# Side-chain edits in a minibinder against the UPF0102 protein DCZ84_01225

A surface that mixes exposed hydrophobic groups, charges and open backbone poses a problem of selective burial: a binder has to cover the nonpolar parts without leaving polar groups stripped of water and unpaired. The UPF0102 protein DCZ84_01225, from the Parcubacteria group, presents such a surface to a 64-residue, two-helix minibinder. All structures and binding changes described here come from computation, not experiment.

Target sequence: MSDTKKQKIGALGEEHVATELIRRGHKIVDRNYCKPWGELDIVSMHENCIHFIEVKTVTRVTSSPHDYEAFENIHPWKRKRLGRIVRTYLLDKRIGDSIDWQIDAVSVTLDPDGGLLAMDFLEDIIL

Starting binder: MSKFKKKIIKIIEKIHKIIAELQKIFEELKASGSKGDLKIAKEIKKEASLLNYVIDQLIDIVEQ

Folding the sequences together gives this model.
Amino acid sequence: MSDTKKQKIGALGEEHVATELIRRGHKIVDRNYCKPWGELDIVSMHENCIHFIEVKTVTRVTSSPHDYEAFENIHPWKRKRLGRIVRTYLLDKRIGDSIDWQIDAVSVTLDPDGGLLAMDFLEDIIL
Amino acid sequence: MSKFKKKIIKIIEKIHKIIAELQKIFEELKASGSKGDLKIAKEIKKEASLLNYVIDQLIDIVEQ
């Protein structure tokens, strides 16, 4: 799959997640926050807690509807980089210790036309 | 490459598996929702985070 097609599929997945977060009462506060050493897909606020949402999108044609490796696939190297960019965000936005935060991973399965087939949340991944 | 790099990477993976088990316990305690279980969940999260810090240090060693 080409890099451009992967980018379009990823963007569709992120839009589905953002819509679901809003339905759940989240306020989206940032999208695609990027620094040379890492990036954050979606940052939301819900019940005085910042959620750092990592989105992985797959199509049904190429994988199972439930990619169980999504929550086990935050490998140590990726988790380390994620910790760095989360710390950067907290400092950059001057978020103090009084506001809780957590990492959530969301696996999105799309059909070939970009329609939503499944969405699985793994909430509060320990860093 | 140092011959010890492969050994350190294996240790990183073993600790990662332990953290995955702690993550599952953490999720079960949170799902219970009892005040006692939520307190224990916080302690499990703290211990798992310390193990992740150890992994971070080992990654830095491997990448030197």
């Amino acid at each position: 799959m080409s890099d451009t097609k992967k980018q379009k599929i990823g963007a569709l997945g992120e839009e589905h997640v953002a819509t679901e977060l809003i339905r759940r009462g989240h306020k989206i506060v940032d999208r695609n926050y990027c620094k040379p050493w890492g990036e954050l897909d979606i940052v939301s606020m819900h019940e005085n807690c910042i959620h750092f949402i990592e989105v992985k999108t797959v199509t049904r044609v190429t994988s199972s509807p439930h990619d169980y490796e999504a929550f086990e696939n935050i490998h140590p190297w990726k988790r380390k980089r994620l910790g760095r960019i989360v710390r950067t965000y907290l400092l950059d936005k001057r978020i103090g210790d009084s506001i809780d935060w957590q990492i959530d991973a969301v696996s999105v399965t799309l059909d070939p036309d970009g329609g939503l087939l499944a969405m699985d949340f793994l909430e509060d991944i320990i860093l | 490459m140092s011959k010890f790099k492969k050994k350190i990477i294996k240790i990183i993976e073993k600790i990662h598996k332990i953290i995955a088990e702690l993550q599952k316990i953490f999720e079960e305690l949170k799902a219970s929702g009892s005040k006692g279980d939520l307190k224990i969940a916080k302690e499990i999260k703290k211990e798992a985070s310390l193990l992740n810090y150890v992994i971070d240090q080992l990654i830095d060693i491997v990448e030197q």

Residues numbered above 64 belong to the target, and all others discussed belong to the binder. One end of the site is a short target helix bearing Pro76, Trp77, Arg79 and Lys80, met by the binder's Ile12, His16, Asp56, Ile59, Asp60 and Glu63. At the other end lies the target's tail, Asp124 to Leu127. Binder residues Gln23, Ser49 and Asn52 hydrogen-bond to its backbone, Phe26 and Ala48 rest against Ile126, and Lys30 and Lys45 pair with Asp124.

## Q23A/S49Q

Consider Q23A/S49Q, which is predicted to worsen binding greatly. Gln23, on helix 1, had bonded to the backbone of Asp124 and Ile126, and Ser49, on helix 2, to that of Leu127. No reliable pose emerges, perhaps because alanine cannot make such bonds and glutamine overshoots serine's reach.

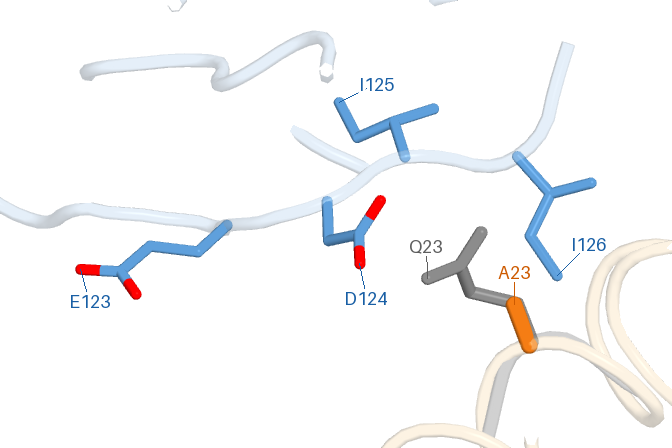
Q23A laid onto the earlier pose beside target Asp124 and Ile126, with the old side chain gray, the new one orange and the target's residues blue. Only one of the repeated predictions is pictured each time, with dashes for its possible hydrogen bonds; the description keeps to bonds found in a majority of the models.

## N52Q/I59E

Applied to the starting design, N52Q/I59E strongly disfavors predicted binding. On helix 2, Asn52 had bonded to Arg79 and the Ile126 backbone, while Ile59 sat among Pro76, Trp77 and Lys80. The complex cannot be placed with confidence. Burying a carboxylate against those rings is plausibly costly, although the longer amide at 52 may contribute.

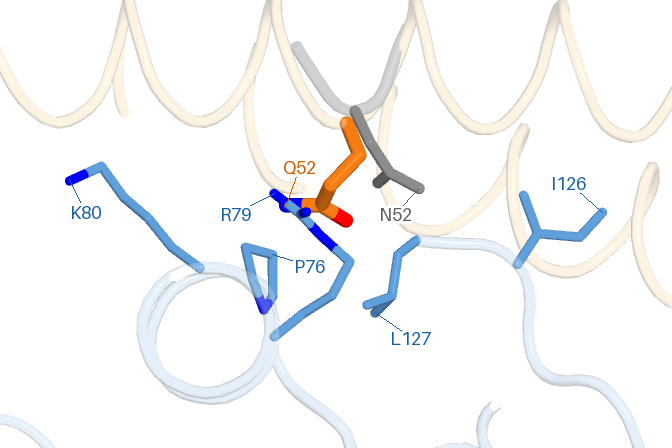
N52Q laid onto the earlier pose near target Arg79, Ile126 and Leu127.

## H16S/Q23S

If H16S/Q23S is introduced, binding is expected to weaken. Ser16 only grazes the Pro76 that histidine covered, and Ser23 touches Ile126 without glutamine's backbone bonds. The binder shifts, and Lys30 trades its Asp124 salt bridge for backbone bonds. Serine appears too short for one or both of these helix 1 positions.

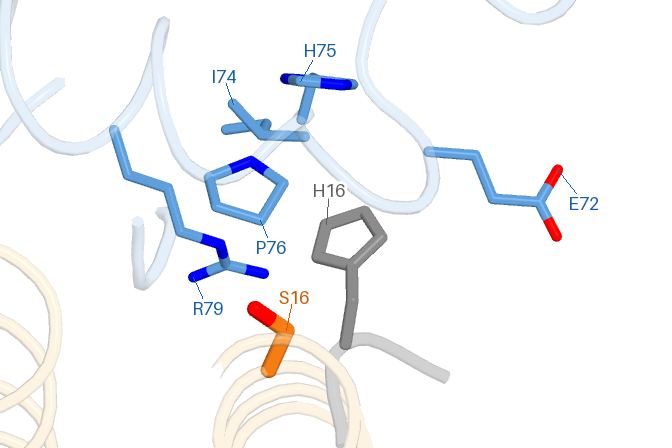
H16S with target Pro76 and Arg79.

## A48Y/N52I

Consider A48Y/N52I, which sharply worsens modelled binding. The pose is too uncertain to read. Tyrosine may crowd Ile126 where the small Ala48 fitted, and isoleucine cannot reproduce the hydrogen bonds of Asn52.

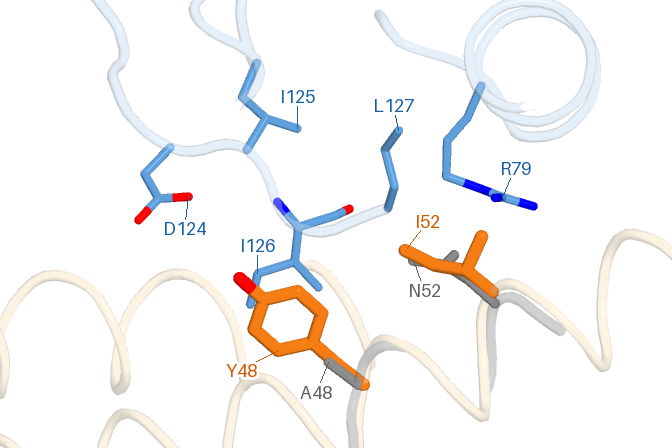
N52I and A48Y laid onto the earlier pose near target Arg79, Ile126 and Leu127.

## E13F/D56N

Applied to the starting design, E13F/D56N favors predicted binding. Glu13, on helix 1, had no lasting contact, whereas Phe13 lies against Pro76 and Trp77, ring surfaces well suited to an aromatic partner. Asn56 keeps aspartate's contact with Lys80, and Ala20 and Gln23 now reach Phe71. Added nonpolar burial is the likely explanation, though neither edit is tested alone. Both are carried forward in the best design so far.

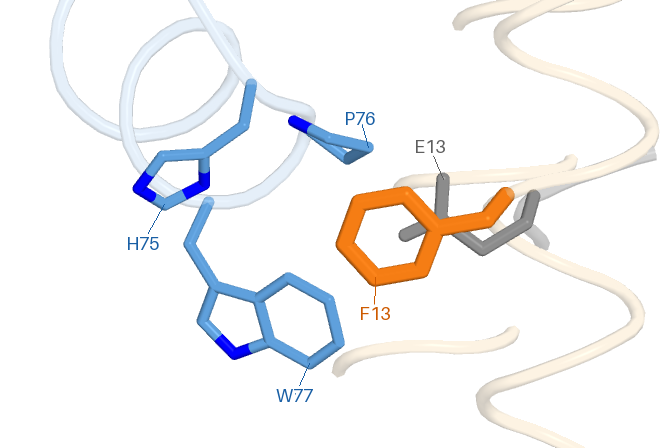
E13F with target His75, Pro76 and Trp77.

## H16Y/A20L

If H16Y/A20L is introduced, predicted binding stays about the same. Tyr16 retains Pro76 and Arg79 but exchanges Phe71 for His75, and Leu20 loses alanine's contact with Phe71. The extra bulk seems to bring no net gain, and the pair is not kept.

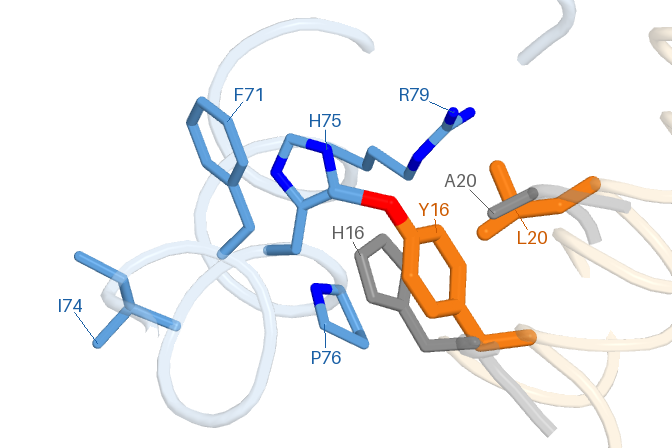
H16Y and A20L with target Phe71, His75, Pro76 and Arg79.

## F13V/H16Y

Consider F13V/H16Y, which is expected to worsen binding greatly. Val13 falls short of Pro76 and Trp77, and the binder's contacts with Phe71 disappear, although Tyr16 gains bonds to Asn73 and the Ile74 backbone. Since the previous design tolerates Tyr16, losing the ring at 13 is the more probable cause.

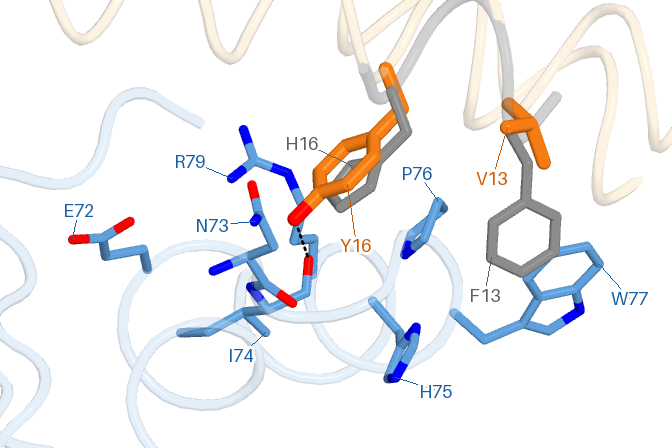
H16Y and F13V with target Asn73, Ile74, Pro76 and Trp77.

## Q23L/S49R

Applied to the best design so far, Q23L/S49R heavily disfavors modelled binding. Leu23 touches Phe71 but cannot bond to the tail, and Arg49 gives up the Leu127 backbone for a salt bridge with Asp124. Phe26 and Lys30 also lose their hold on the tail. A new charge pair apparently cannot replace the original network.

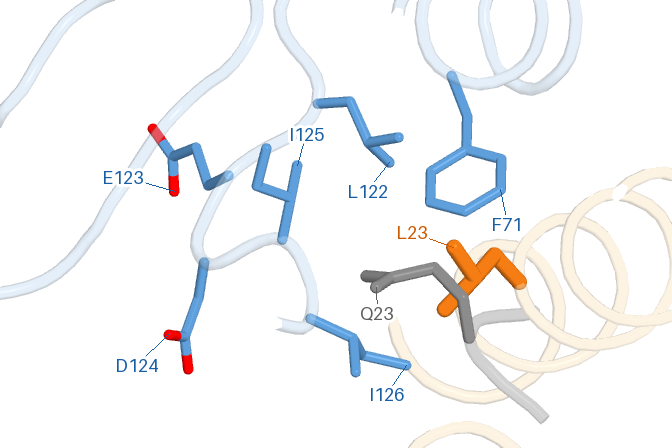
Q23L with target Phe71, Asp124 and Ile126.

## I12L/E63Y

If I12L/E63Y is introduced, binding is predicted to weaken severely. Leu12 meets Pro76 and Trp77 as isoleucine did, while Tyr63, at the end of helix 2, replaces a hydrogen bond to Trp77 with simple contact. The lost bond or altered branching may matter, but the contacts do not explain so large a drop.

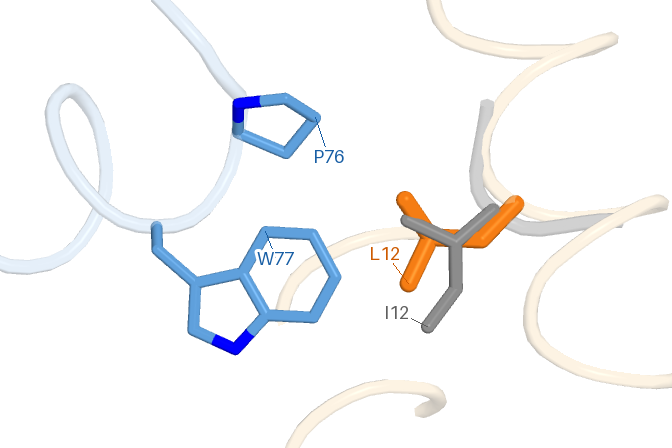
I12L with target Pro76 and Trp77.

## A20L/A48G

Consider A20L/A48G, which improves predicted binding. Position 20 exchanges Phe71 for Asn73, Gly48 merely brushes the Ile126 that alanine touched, and Gln23 leaves Phe71. Glycine may give the tail room to settle, but the contacts offer no clear account. Leu20 brought no gain alongside Tyr16, so its effect may depend on its neighbors. Both edits join the best design so far.

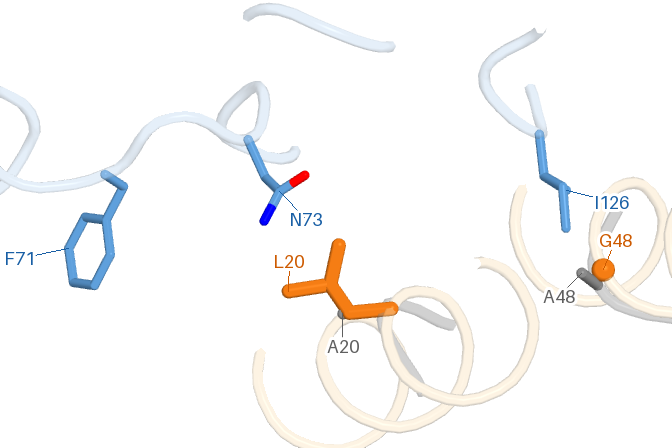
A20L and A48G with target Phe71, Asn73 and Ile126.

## H16Y/E27T

Applied to the best design so far, H16Y/E27T is computed to be roughly binding-neutral and is not kept. Tyr16 holds Pro76 and Arg79 and adds backbone bonds to Asn73 and Ile74, perhaps merely replacing bonds to water. Thr27, like glutamate, only skims Leu122.

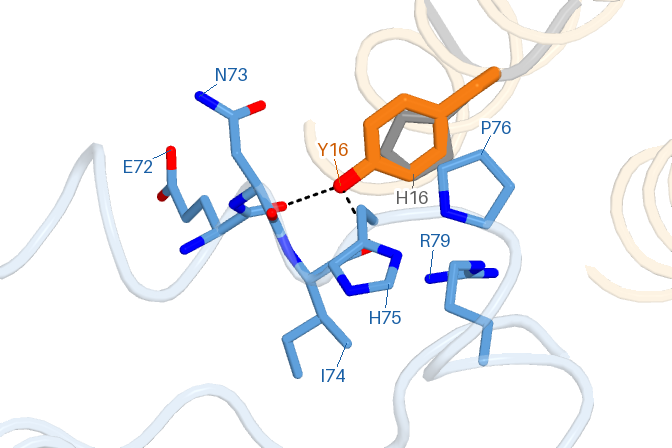
H16Y with target Asn73, Ile74, Pro76 and Arg79.

## F26E/E27D

If F26E/E27D is introduced, modelled binding falls steeply, and no dependable pose remains. Phe26 had covered Asp124 and Ile126, whereas Glu27 was peripheral. A carboxylate at 26 would probably repel Asp124 and leave Ile126 poorly covered.

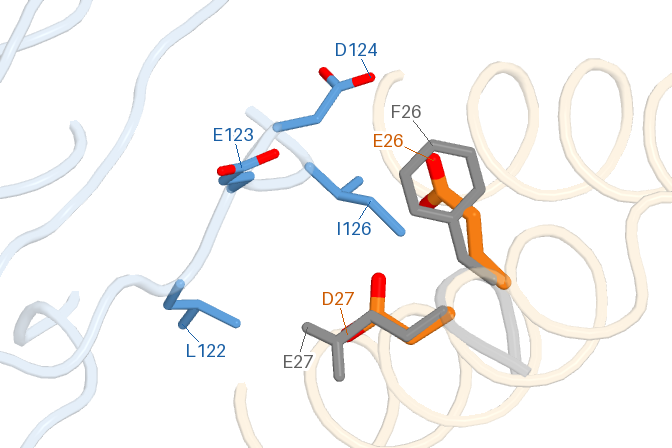
F26E and E27D laid onto the earlier pose near target Leu122, Asp124 and Ile126.

## F26H/I44V

Consider F26H/I44V, which leaves predicted binding about the same and is set aside. His26 stays against Asp124 but loses Ile126, which position 44 on helix 2 scarcely reaches with either side chain. A polar ring thus seems acceptable at 26, suggesting that glutamate's difficulty lay in its charge or shape.

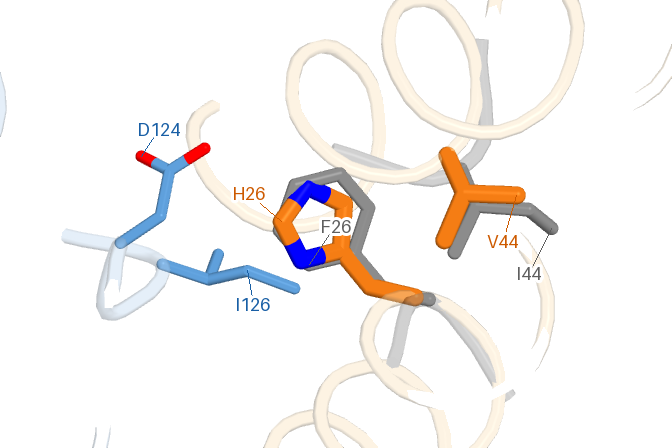
F26H and I44V with target Asp124 and Ile126.

## F13Y/Q23D

Applied to the best design so far, F13Y/Q23D strongly disfavors computed binding. Tyr13 keeps Pro76 and Trp77 but loses His75. Asp23 gains a salt bridge with Arg79 but drops the Asp124 backbone bond, and Lys30 loses its salt bridge. Aspartate is shorter than glutamine and normally donates no hydrogen bond, which may unsettle the tail, though the tyrosine could share responsibility.

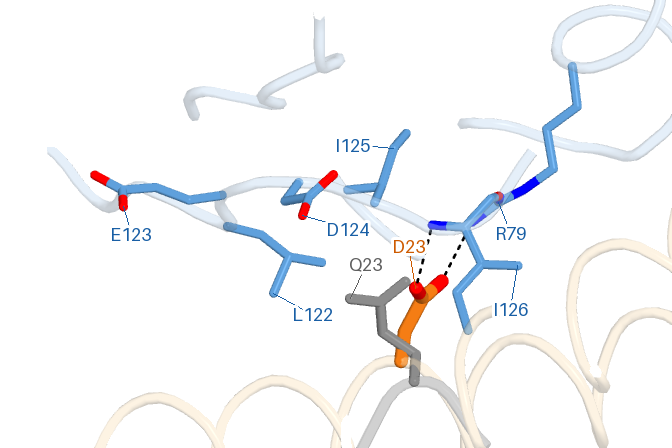
Q23D with target Arg79, Asp124 and Ile126.

## I9V/I44V

If I9V/I44V is introduced, binding is expected to change little. Val9, on helix 1, meets Trp77 more closely than isoleucine did, and Val44 remains marginal to Ile126. Both positions seem peripheral enough to spare a carbon, and neither edit is kept.

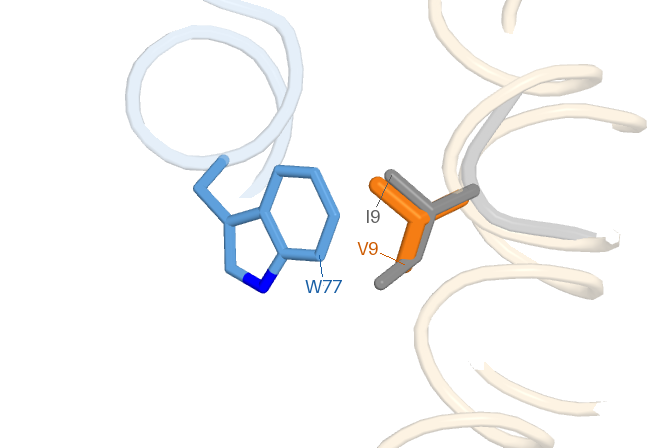
I9V with target Trp77.

## N56Y/E63L

Consider N56Y/E63L, which worsens predicted binding. Tyr56 adds Arg79 to the existing Lys80 contact, but Leu63 loses the hydrogen bond to Trp77 and finds no steady partner. As with Tyr63, the result is consistent with a role for glutamate as an acceptor for the indole.

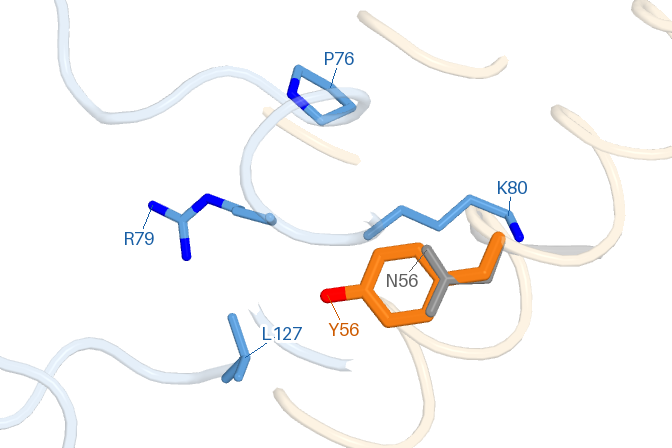
N56Y with target Arg79 and Lys80.

## I19T/D60Q

Applied to the best design so far, I19T/D60Q disfavors modelled binding. Thr19, on helix 1, loses isoleucine's contact with Ile126, and neutral Gln60, on helix 2, gives up the salt bridge to Lys80. Either loss could account for the decline.

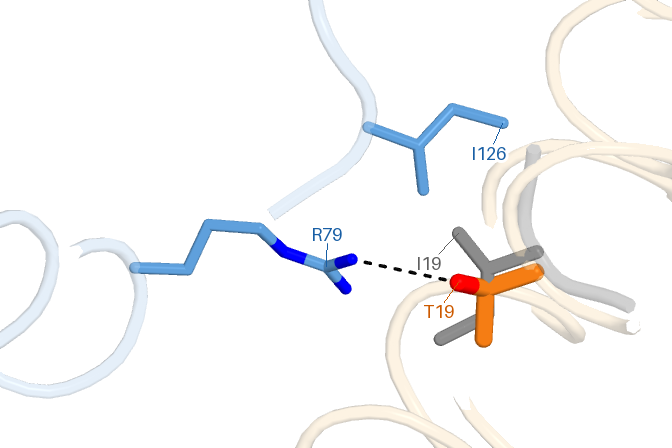
I19T with target Arg79 and Ile126.

## E27S/N52L

If E27S/N52L is introduced, binding is predicted to weaken. Ser27 stays marginal to Leu122, while Leu52 touches Arg79 and Ile126 as well as the Leu127 that asparagine met. Broader contact does not help here, possibly because leucine screens polar groups that it cannot satisfy.

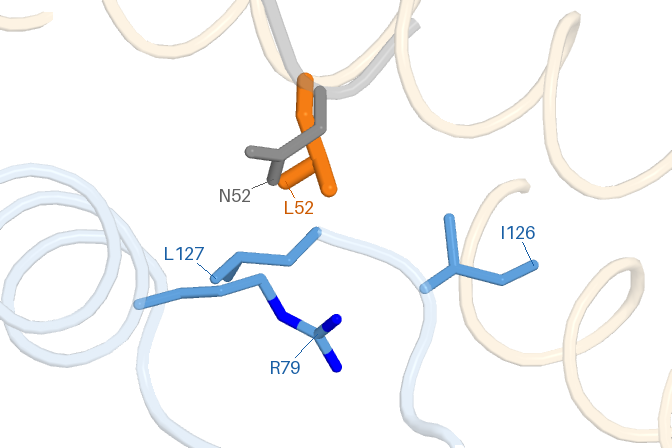
N52L with target Arg79, Ile126 and Leu127.

## I19A/I59S

Consider I19A/I59S, which is expected to worsen binding greatly. No trustworthy pose is found. The edits shorten the side chains that covered Ile126 and the Pro76, Trp77 and Lys80 patch, probably thinning the hydrophobic contact at both ends of the site.

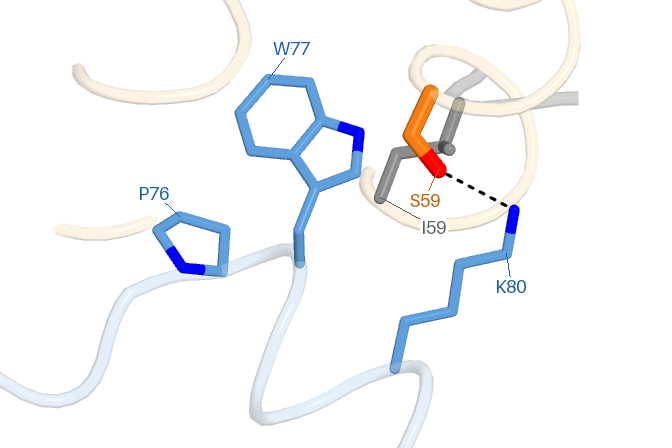
I59S laid onto the earlier pose near target Pro76, Trp77 and Lys80.

## What the target asks of a binder

The best design overall carries E13F/A20L/A48G/D56N. Its modelled interface is confident, and its predicted binding is far better than that of the start.

Final binder: MSKFKKKIIKIIFKIHKIILELQKIFEELKASGSKGDLKIAKEIKKEGSLLNYVINQLIDIVEQ

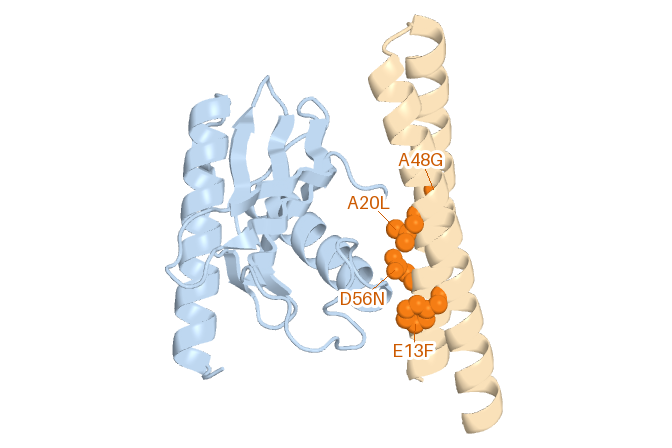
The final complex, with the target pale blue, the binder pale orange and side chains that differ from the start as orange spheres.

Because the edits come in pairs, preferences at single positions remain inferences. Around the target's helix, the predictions favor nonpolar cover for Pro76 and Trp77 from Ile12, Phe13 and Ile59, with histidine or tyrosine at 16. At the rim they favor Glu63 beside Trp77, and Asn56 and Asp60 beside Lys80.

Along the tail, they favor polar side chains of suitable reach: Gln23 and Ser49 for the backbone, Asn52 beside Leu127, and Lys30 and Lys45 for Asp124. Every design that replaces Gln23 or Asn52 fares worse. Ile19 and a ring at 26 complete this contact, and Gly48 is favored in combination with Leu20. Positions 9, 27 and 44 appear more permissive.

The predictions argue against acid at 26, bulk at 48, small or charged residues at 59, and shortening 13 or 19. They also caution against trading the tail's backbone hydrogen bonds for new salt bridges or hydrophobic contact.